The target is 4-amino-4-deoxychorismate lyase from Ignatzschineria, possibly a single domain of it: MSLSKKSTSPFLETIKLEDGYFFALSYHQKRMDRTREHFYPDAPPLSLPQALMQLDNIPKKGLYRVRVIYEEEISTIEFLPYEMRPVNSLKLIETALDYRYKYEKRPVINTLFQQKKRCDDILMTRDGFLTDTSIANIALLEGEHWYTPASPLLEGTKRAALLHHGILIPRQIHREELKQFSKIRLFNAMIDFGEIEFSTKNIVE

The starting design is a 78-residue minibinder: MKPSRRVKRVLRRLMRRFRREPDADIRQRKRVLLLEVFHGFESWIAAGGGNLTPEEQEALFKEQVREAFRRKGLKVRL

In silico complex, binder last:
């Protein structure tokens, strides 16, 4: 029997809603289930599609991020208009941060983000191995293949989908190996794979 | 609710066809776009989308793929 630990902070699922359609609900459901199994193992099942179907205020046009805030139960569902912010440069930051669950509030990551200096975001490393940016999982191009850090800080839902379909290859990637890769992509539930892409030369040590 | 077997068959057929695309970047872009369309369709079905027969689901999914690929300037044969 594994020990469960009740959280004092809510968790978050950020779901893409475009022109009235939710995206990748099955992956969001799986992540929510795993989080709730760990922190609330006795809680009854919770259906994300069912909770969303009951809403009468779903925007029918435009691009939104849907914030589903939950603990044992869903407490809040918000629809926020979304506009992607450009990212073209990253500052490498070593951290011992262990961040395995998607909490609503991220004070440690927010503090690390302030170290980006003149770059648009940070790229965190743990023991020299690449993990995530403050907002996204990453992938690196070598030859014809996109490799993603095998041990990310957060197992993103789009990362899970892309791995499942063989588009990404997991790999432990040390910061000293960056010269072997030509391009980096950032992606998450709101950022499509290929939408943010730039040269690895824009990653600043 | 889950997408019909007919929709899943279309998805698998197109994925197999895209693997034969010689340009690695175009190949990857087609596969990613197809997945995004499918994940939207799957979510719509799961959220109680229309009472469609398997044949109607297939036709709708194909239409959504055609439109998405047209918007991105990518070729697809359905």

The binder lays its second helix across the target. The site includes a stretch from Y21 to Y27, rich in aromatics, a helix bearing A161, L162 and H165, and the nonpolar I167 and F193. Charged target residues, among them K16, E18, E144, K158, R185 and D192, lie around these surfaces.

All structures and binding effects here are computed, and none is measured. Each candidate carries one or more changes to the incumbent, the best design so far, and is compared with it.

## Candidate 1: V32->L/W44->V

Given V32->L/W44->V, the variant is expected to fall far short of the incumbent in binding the target. In the incumbent, V32 rests against target I167 and F193, and W44 against target Y21. The variant has no reliable pose, so its contacts are unknown. Leucine may crowd the first spot, and valine may be too short for the second, but the pair does not separate these possibilities.

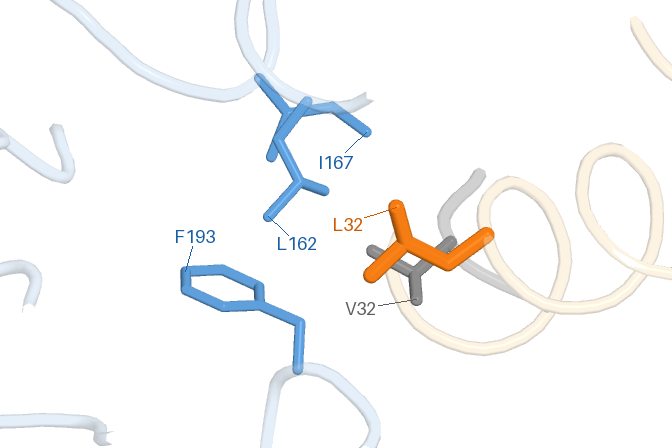
V32->L near target L162, I167 and F193, with the old side chain gray, the new one orange and target residues blue. Throughout, dashed lines are the polar contacts of just the one model drawn; only those that persist from model to model count as bonds in the text.

## Candidate 2: R31->F/G40->A

The predicted binding verdict on R31->F/G40->A is much worse. Binder R31 hydrogen-bonds to the backbone of target H165 and lies against I167, while binder G40 only grazes target F22 and F23. Phenylalanine cannot donate that bond, and alanine adds a methyl group where room may be scarce. Either could matter, and the variant cannot be placed with confidence.

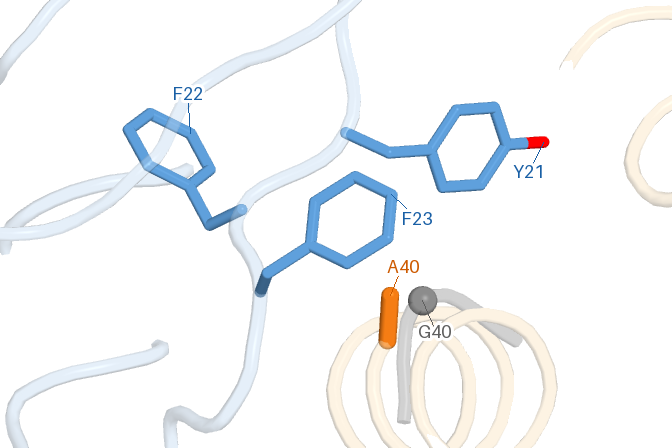
G40->A beside target Y21, F22 and F23.

## Candidate 3: H39->W

The H39->W variant is predicted to lose a great deal of affinity. Binder H39 sits against target A24 and Y27, and its backbone hydrogen-bonds to that of A24. Tryptophan touches A24 and A161 but gives up both Y27 and the backbone bond. Although binder L35 picks up target I167, the indole seems too bulky to let the helix seat properly.

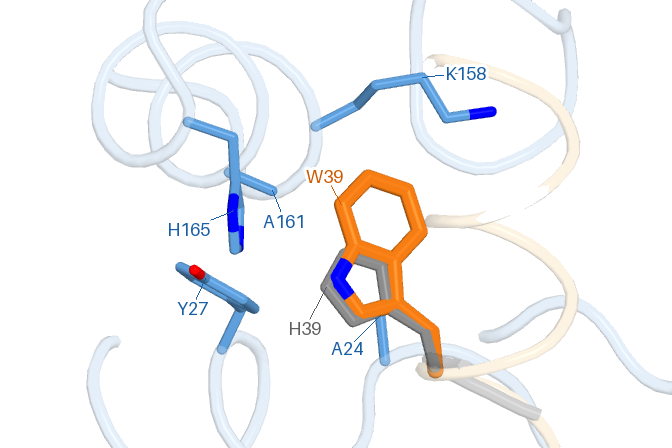
H39->W among target A24, Y27, K158, A161 and H165.

## Candidate 4: Q28->Y

Relative to the incumbent, Q28->Y seems in the model to strongly disfavor complex formation. Binder Q28 hydrogen-bonds to target R185 and leans on F193. No dependable pose emerges with tyrosine, whose rigid ring plausibly cannot fit where a slender, flexible side chain meets the arginine.

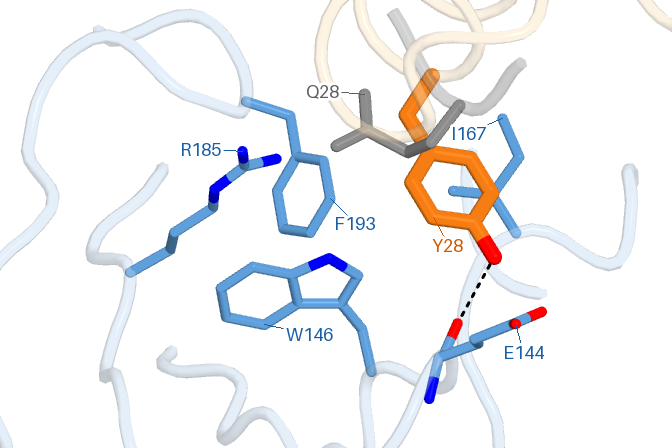
Q28->Y with target E144, W146, I167, R185 and F193.

## Candidate 5: R29->S

Swapped into the incumbent, R29->S severely impairs predicted binding. Binder R29 lies near target R185, so removing its positive charge might be expected to relieve repulsion. Yet the serine variant has no trustworthy pose, and the contacts do not explain why. Serine's lower helix propensity is one possibility.

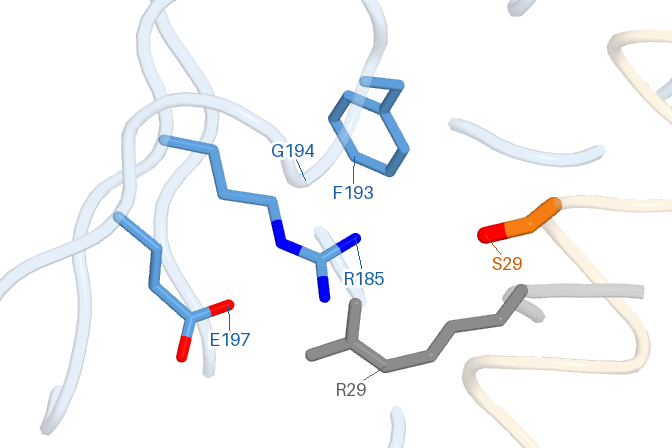
R29->S near target R185, F193, G194 and E197.

## Candidate 6: E42->M

When E42->M is modeled, the complex is greatly destabilized. The carboxylate of binder E42 accepts a hydrogen bond from target S26, a role that methionine fills poorly. The variant's placement is uncertain, which suggests that this polar contact helps locate the helix.

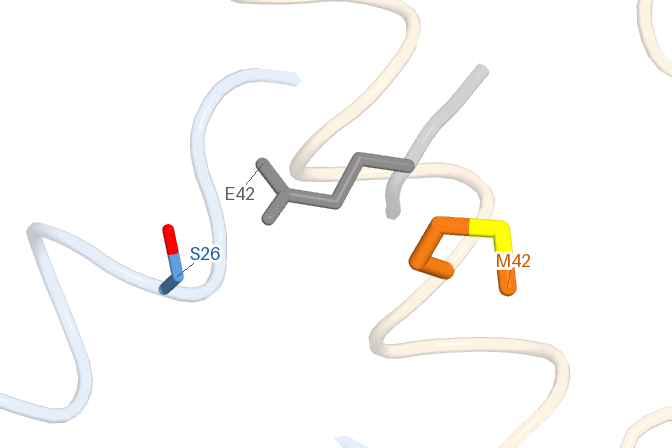
E42->M beside target S26.

## Candidate 7: L11->F

Given L11->F, the variant is expected to surpass the incumbent in binding. L11, on the binder's first helix, makes no consistent contact with the target. Phenylalanine reaches target H165, and binder M15 now touches that histidine too. The salt bridge from binder D25 to target R185 disappears, as does the contact of binder Q28 with target F193, but covering the imidazole apparently outweighs these losses. The variant becomes the incumbent.

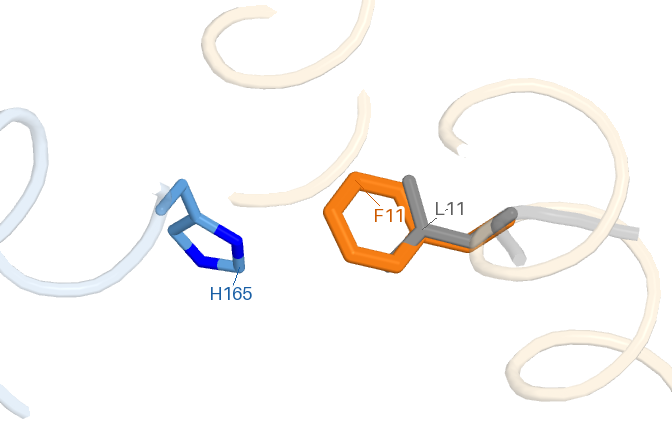
L11->F beside target H165.

## Candidate 8: V32->I

For V32->I, the computed binding verdict is sharply worse. Isoleucine keeps valine's branching and nonpolar character and adds just one carbon, yet no credible pose remains. The space against target I167 and F193 probably fits valine closely. That would also agree with the earlier leucine variant, although it carries a second change.

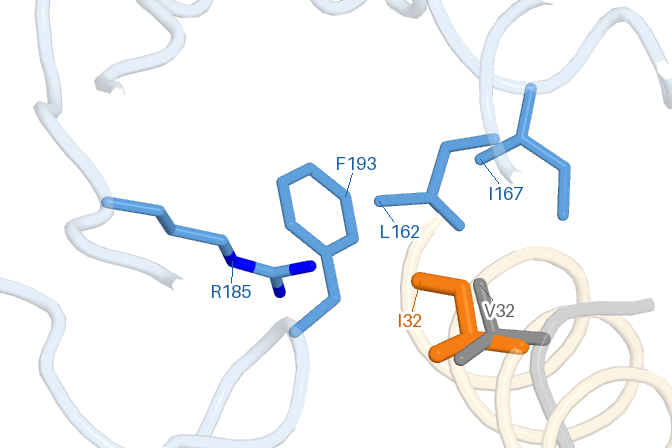
V32->I among target L162, I167, R185 and F193.

## Candidate 9: E36->R

The E36->R variant gains predicted affinity. In the current incumbent, binder E36 pairs with target K16 and touches F23, but sits near the like-charged D192. Arginine reverses the pattern: it forms salt bridges with target E18 and D192 and rests against F23 and D192, at the cost of lying near K16. The acidic residues seem to dominate this mixed patch. R36 passes into the incumbent.

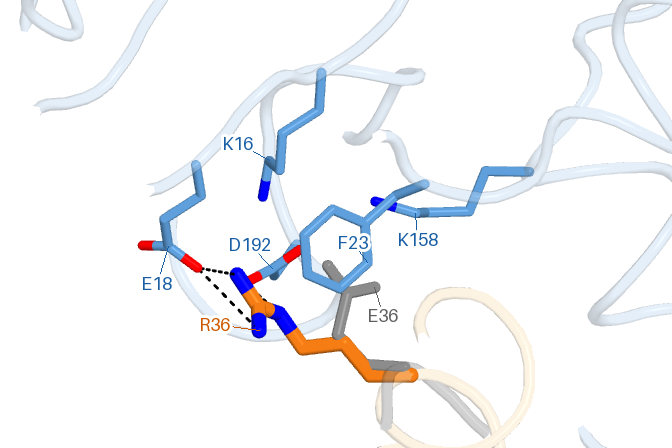
E36->R among target K16, E18, F23, K158 and D192.

## Candidate 10: R36->K/H39->L

Relative to the incumbent, R36->K/H39->L is predicted to favor complex formation. Lysine preserves arginine's contacts, including the salt bridges to target E18 and D192. Leucine preserves histidine's backbone bond to target A24 and its packing against A24 and Y27. Nearby, binder L35 gains target L162. A snugger nonpolar fit is a reasonable inference, though neither change can take the credit alone. Both are carried forward.

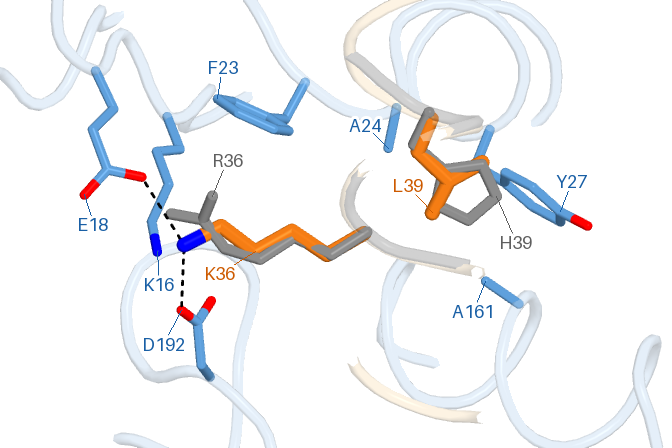
R36->K/H39->L with target K16, E18, F23, A24, Y27, A161 and D192.

## Candidate 11: R31->T

Swapped into the incumbent, R31->T leaves predicted binding about the same. Threonine still touches target I167 but loses the hydrogen bond to the backbone of H165. Binder R19 now bonds to that backbone instead, which may compensate. The incumbent keeps R31.

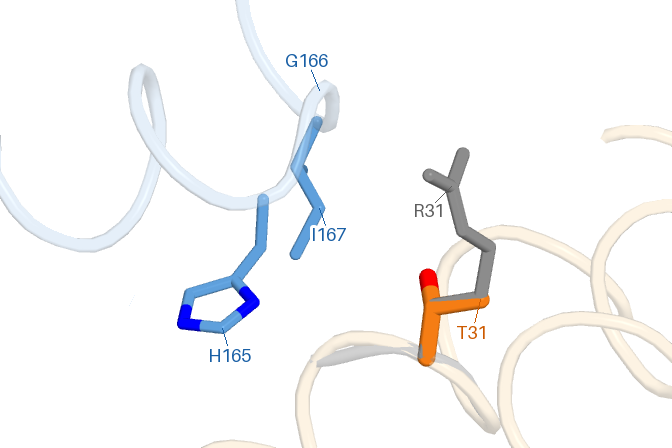
R31->T beside target H165, G166 and I167.

## Candidate 12: L39->A

Modeling L39->A gives a far less stable complex. Alanine retains the backbone bond and the contact with target A24 but cannot reach Y27, and a regained contact between binder M15 and target H165 does not make up for it. Tryptophan also loses Y27, so this position appears to need a medium-sized side chain that fits against the tyrosine.

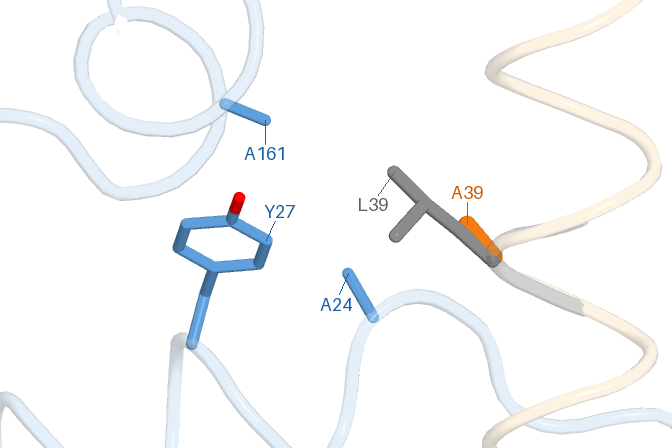
L39->A with target A24, Y27 and A161.

## Candidate 13: V32->D

With V32->D, the variant is expected to bind far more weakly than the incumbent. Aspartate abandons target I167 and F193 for a salt bridge with R185, and the pose shifts. Binder L35 takes over I167 and F193, and binder F38 meets target H165. Meanwhile, binder F11, A24 and Q28 lose their respective target partners H165, E144 and R185. The new ion pair seems a poor trade for valine's nonpolar fit.

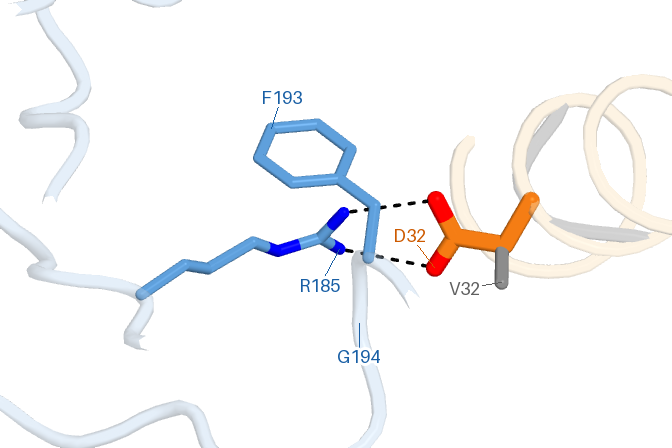
V32->D with target R185, F193 and G194, the old binder laid onto the new pose.

## Candidate 14: Q28->E

The modeled binding verdict on Q28->E is steady. Glutamate has nearly the shape of glutamine and turns the hydrogen bond with target R185 into a salt bridge. The greater cost of stripping water from a charge may cancel the added attraction. Q28 stays in the incumbent.

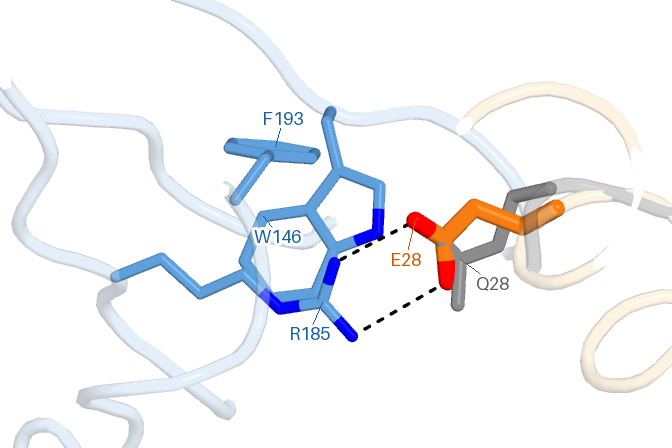
Q28->E beside target W146, R185 and F193.

## Candidate 15: L35->R/H39-derived L39->F

The L35->R/L39->F variant suffers a large predicted loss of affinity. Binder L35 covers target A161, L162 and H165, and binder L39 fits against target A24 and Y27. The variant yields no convincing pose. Burying a charge at 35 could be costly, and a larger ring at 39 could crowd the site as tryptophan seems to, but their effects cannot be told apart.

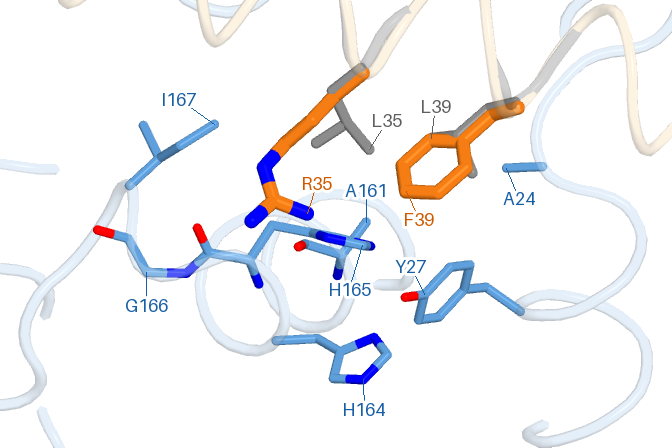
L35->R/L39->F with target A24, Y27, A161 and H164 through I167, the variant laid onto the earlier design's pose.

## Candidate 16: M15->R

Compared with the incumbent, M15->R seems to leave modeled complex formation essentially unaffected. Binder M15 only brushes target I167, whereas arginine hydrogen-bonds to target H165. At the rim of an interface, water competes for such bonds, which may be why this one adds so little. M15 is retained.

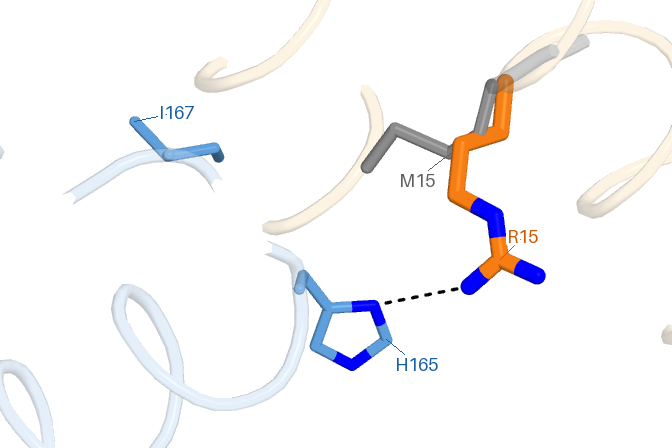
M15->R near target H165 and I167.

## Candidate 17: R27->V

Introduced into the incumbent, R27->V does not appreciably alter predicted binding. Binder R27 forms a salt bridge with target E144, and valine makes no lasting target contact. This peripheral ion pair therefore appears to contribute little. The incumbent is unchanged.

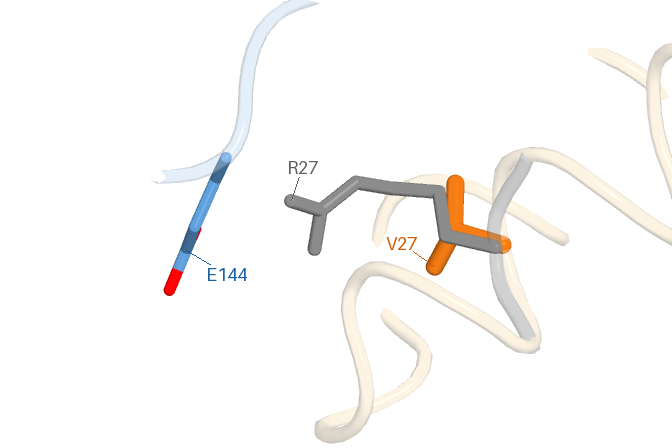
R27->V near target E144.

## Candidate 18: R31->F/K36->M

When R31->F/K36->M is modeled, the complex is destabilized. Phenylalanine keeps the contact with target I167 but lacks the bond to the H165 backbone. Methionine lies against target F23 and K158 and forfeits the salt bridges to E18 and D192. Losing the charge is a plausible cause, given the result with arginine at 36. However, both variants containing F31 fare worse, so its share remains open.

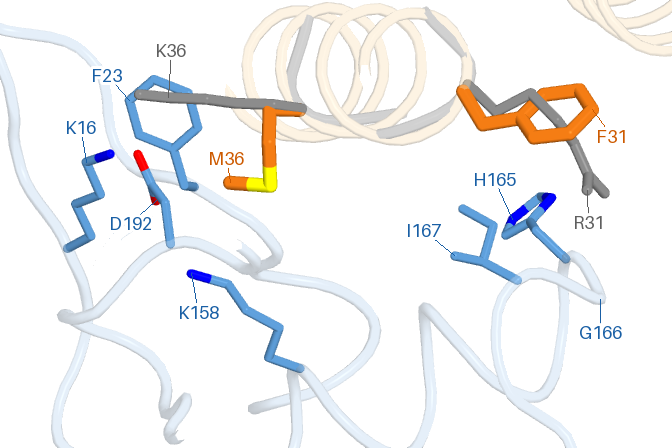
R31->F/K36->M with target K16, F23, K158, H165, G166, I167 and D192.

## What the target wants

The best design overall is candidate 10, which differs from the start by L11->F/E36->K/H39->L. It is predicted to bind far better than the starting design, with a confidently modeled interface.

Its sequence is: MKPSRRVKRVFRRLMRRFRREPDADIRQRKRVLLLKVFLGFESWIAAGGGNLTPEEQEALFKEQVREAFRRKGLKVRL

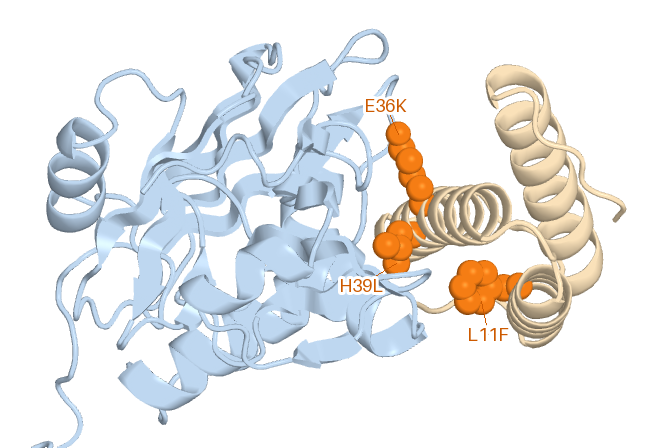
The final complex, with the target pale blue, the binder pale orange and the side chains that differ from the start as orange spheres.

The predictions favor a closely fitted nonpolar face on the binder's second helix. Position 32 prefers valine against target I167 and F193, and position 39 a medium-sized residue such as leucine against target A24 and Y27. L35 lies between them on target A161, L162 and H165, though it is never varied alone. From the first helix, a phenylalanine at 11 adds useful cover over H165.

Among polar positions, the predictions favor lysine or arginine at 36, facing target E18 and D192, glutamine or glutamate at 28 for target R185, and glutamate at 42 for target S26. Binder R29 is worth keeping, for reasons that remain unclear. G40 and W44 are changed only in pairs, so leaving them is the cautious choice. Positions 15, 27 and 31 tolerate arginine, valine and threonine respectively, without a predicted gain.

The predictions argue against extra bulk or an acid at 32, a very large or very small residue at 39, tyrosine at 28, and exchanging fitted nonpolar contacts for a salt bridge.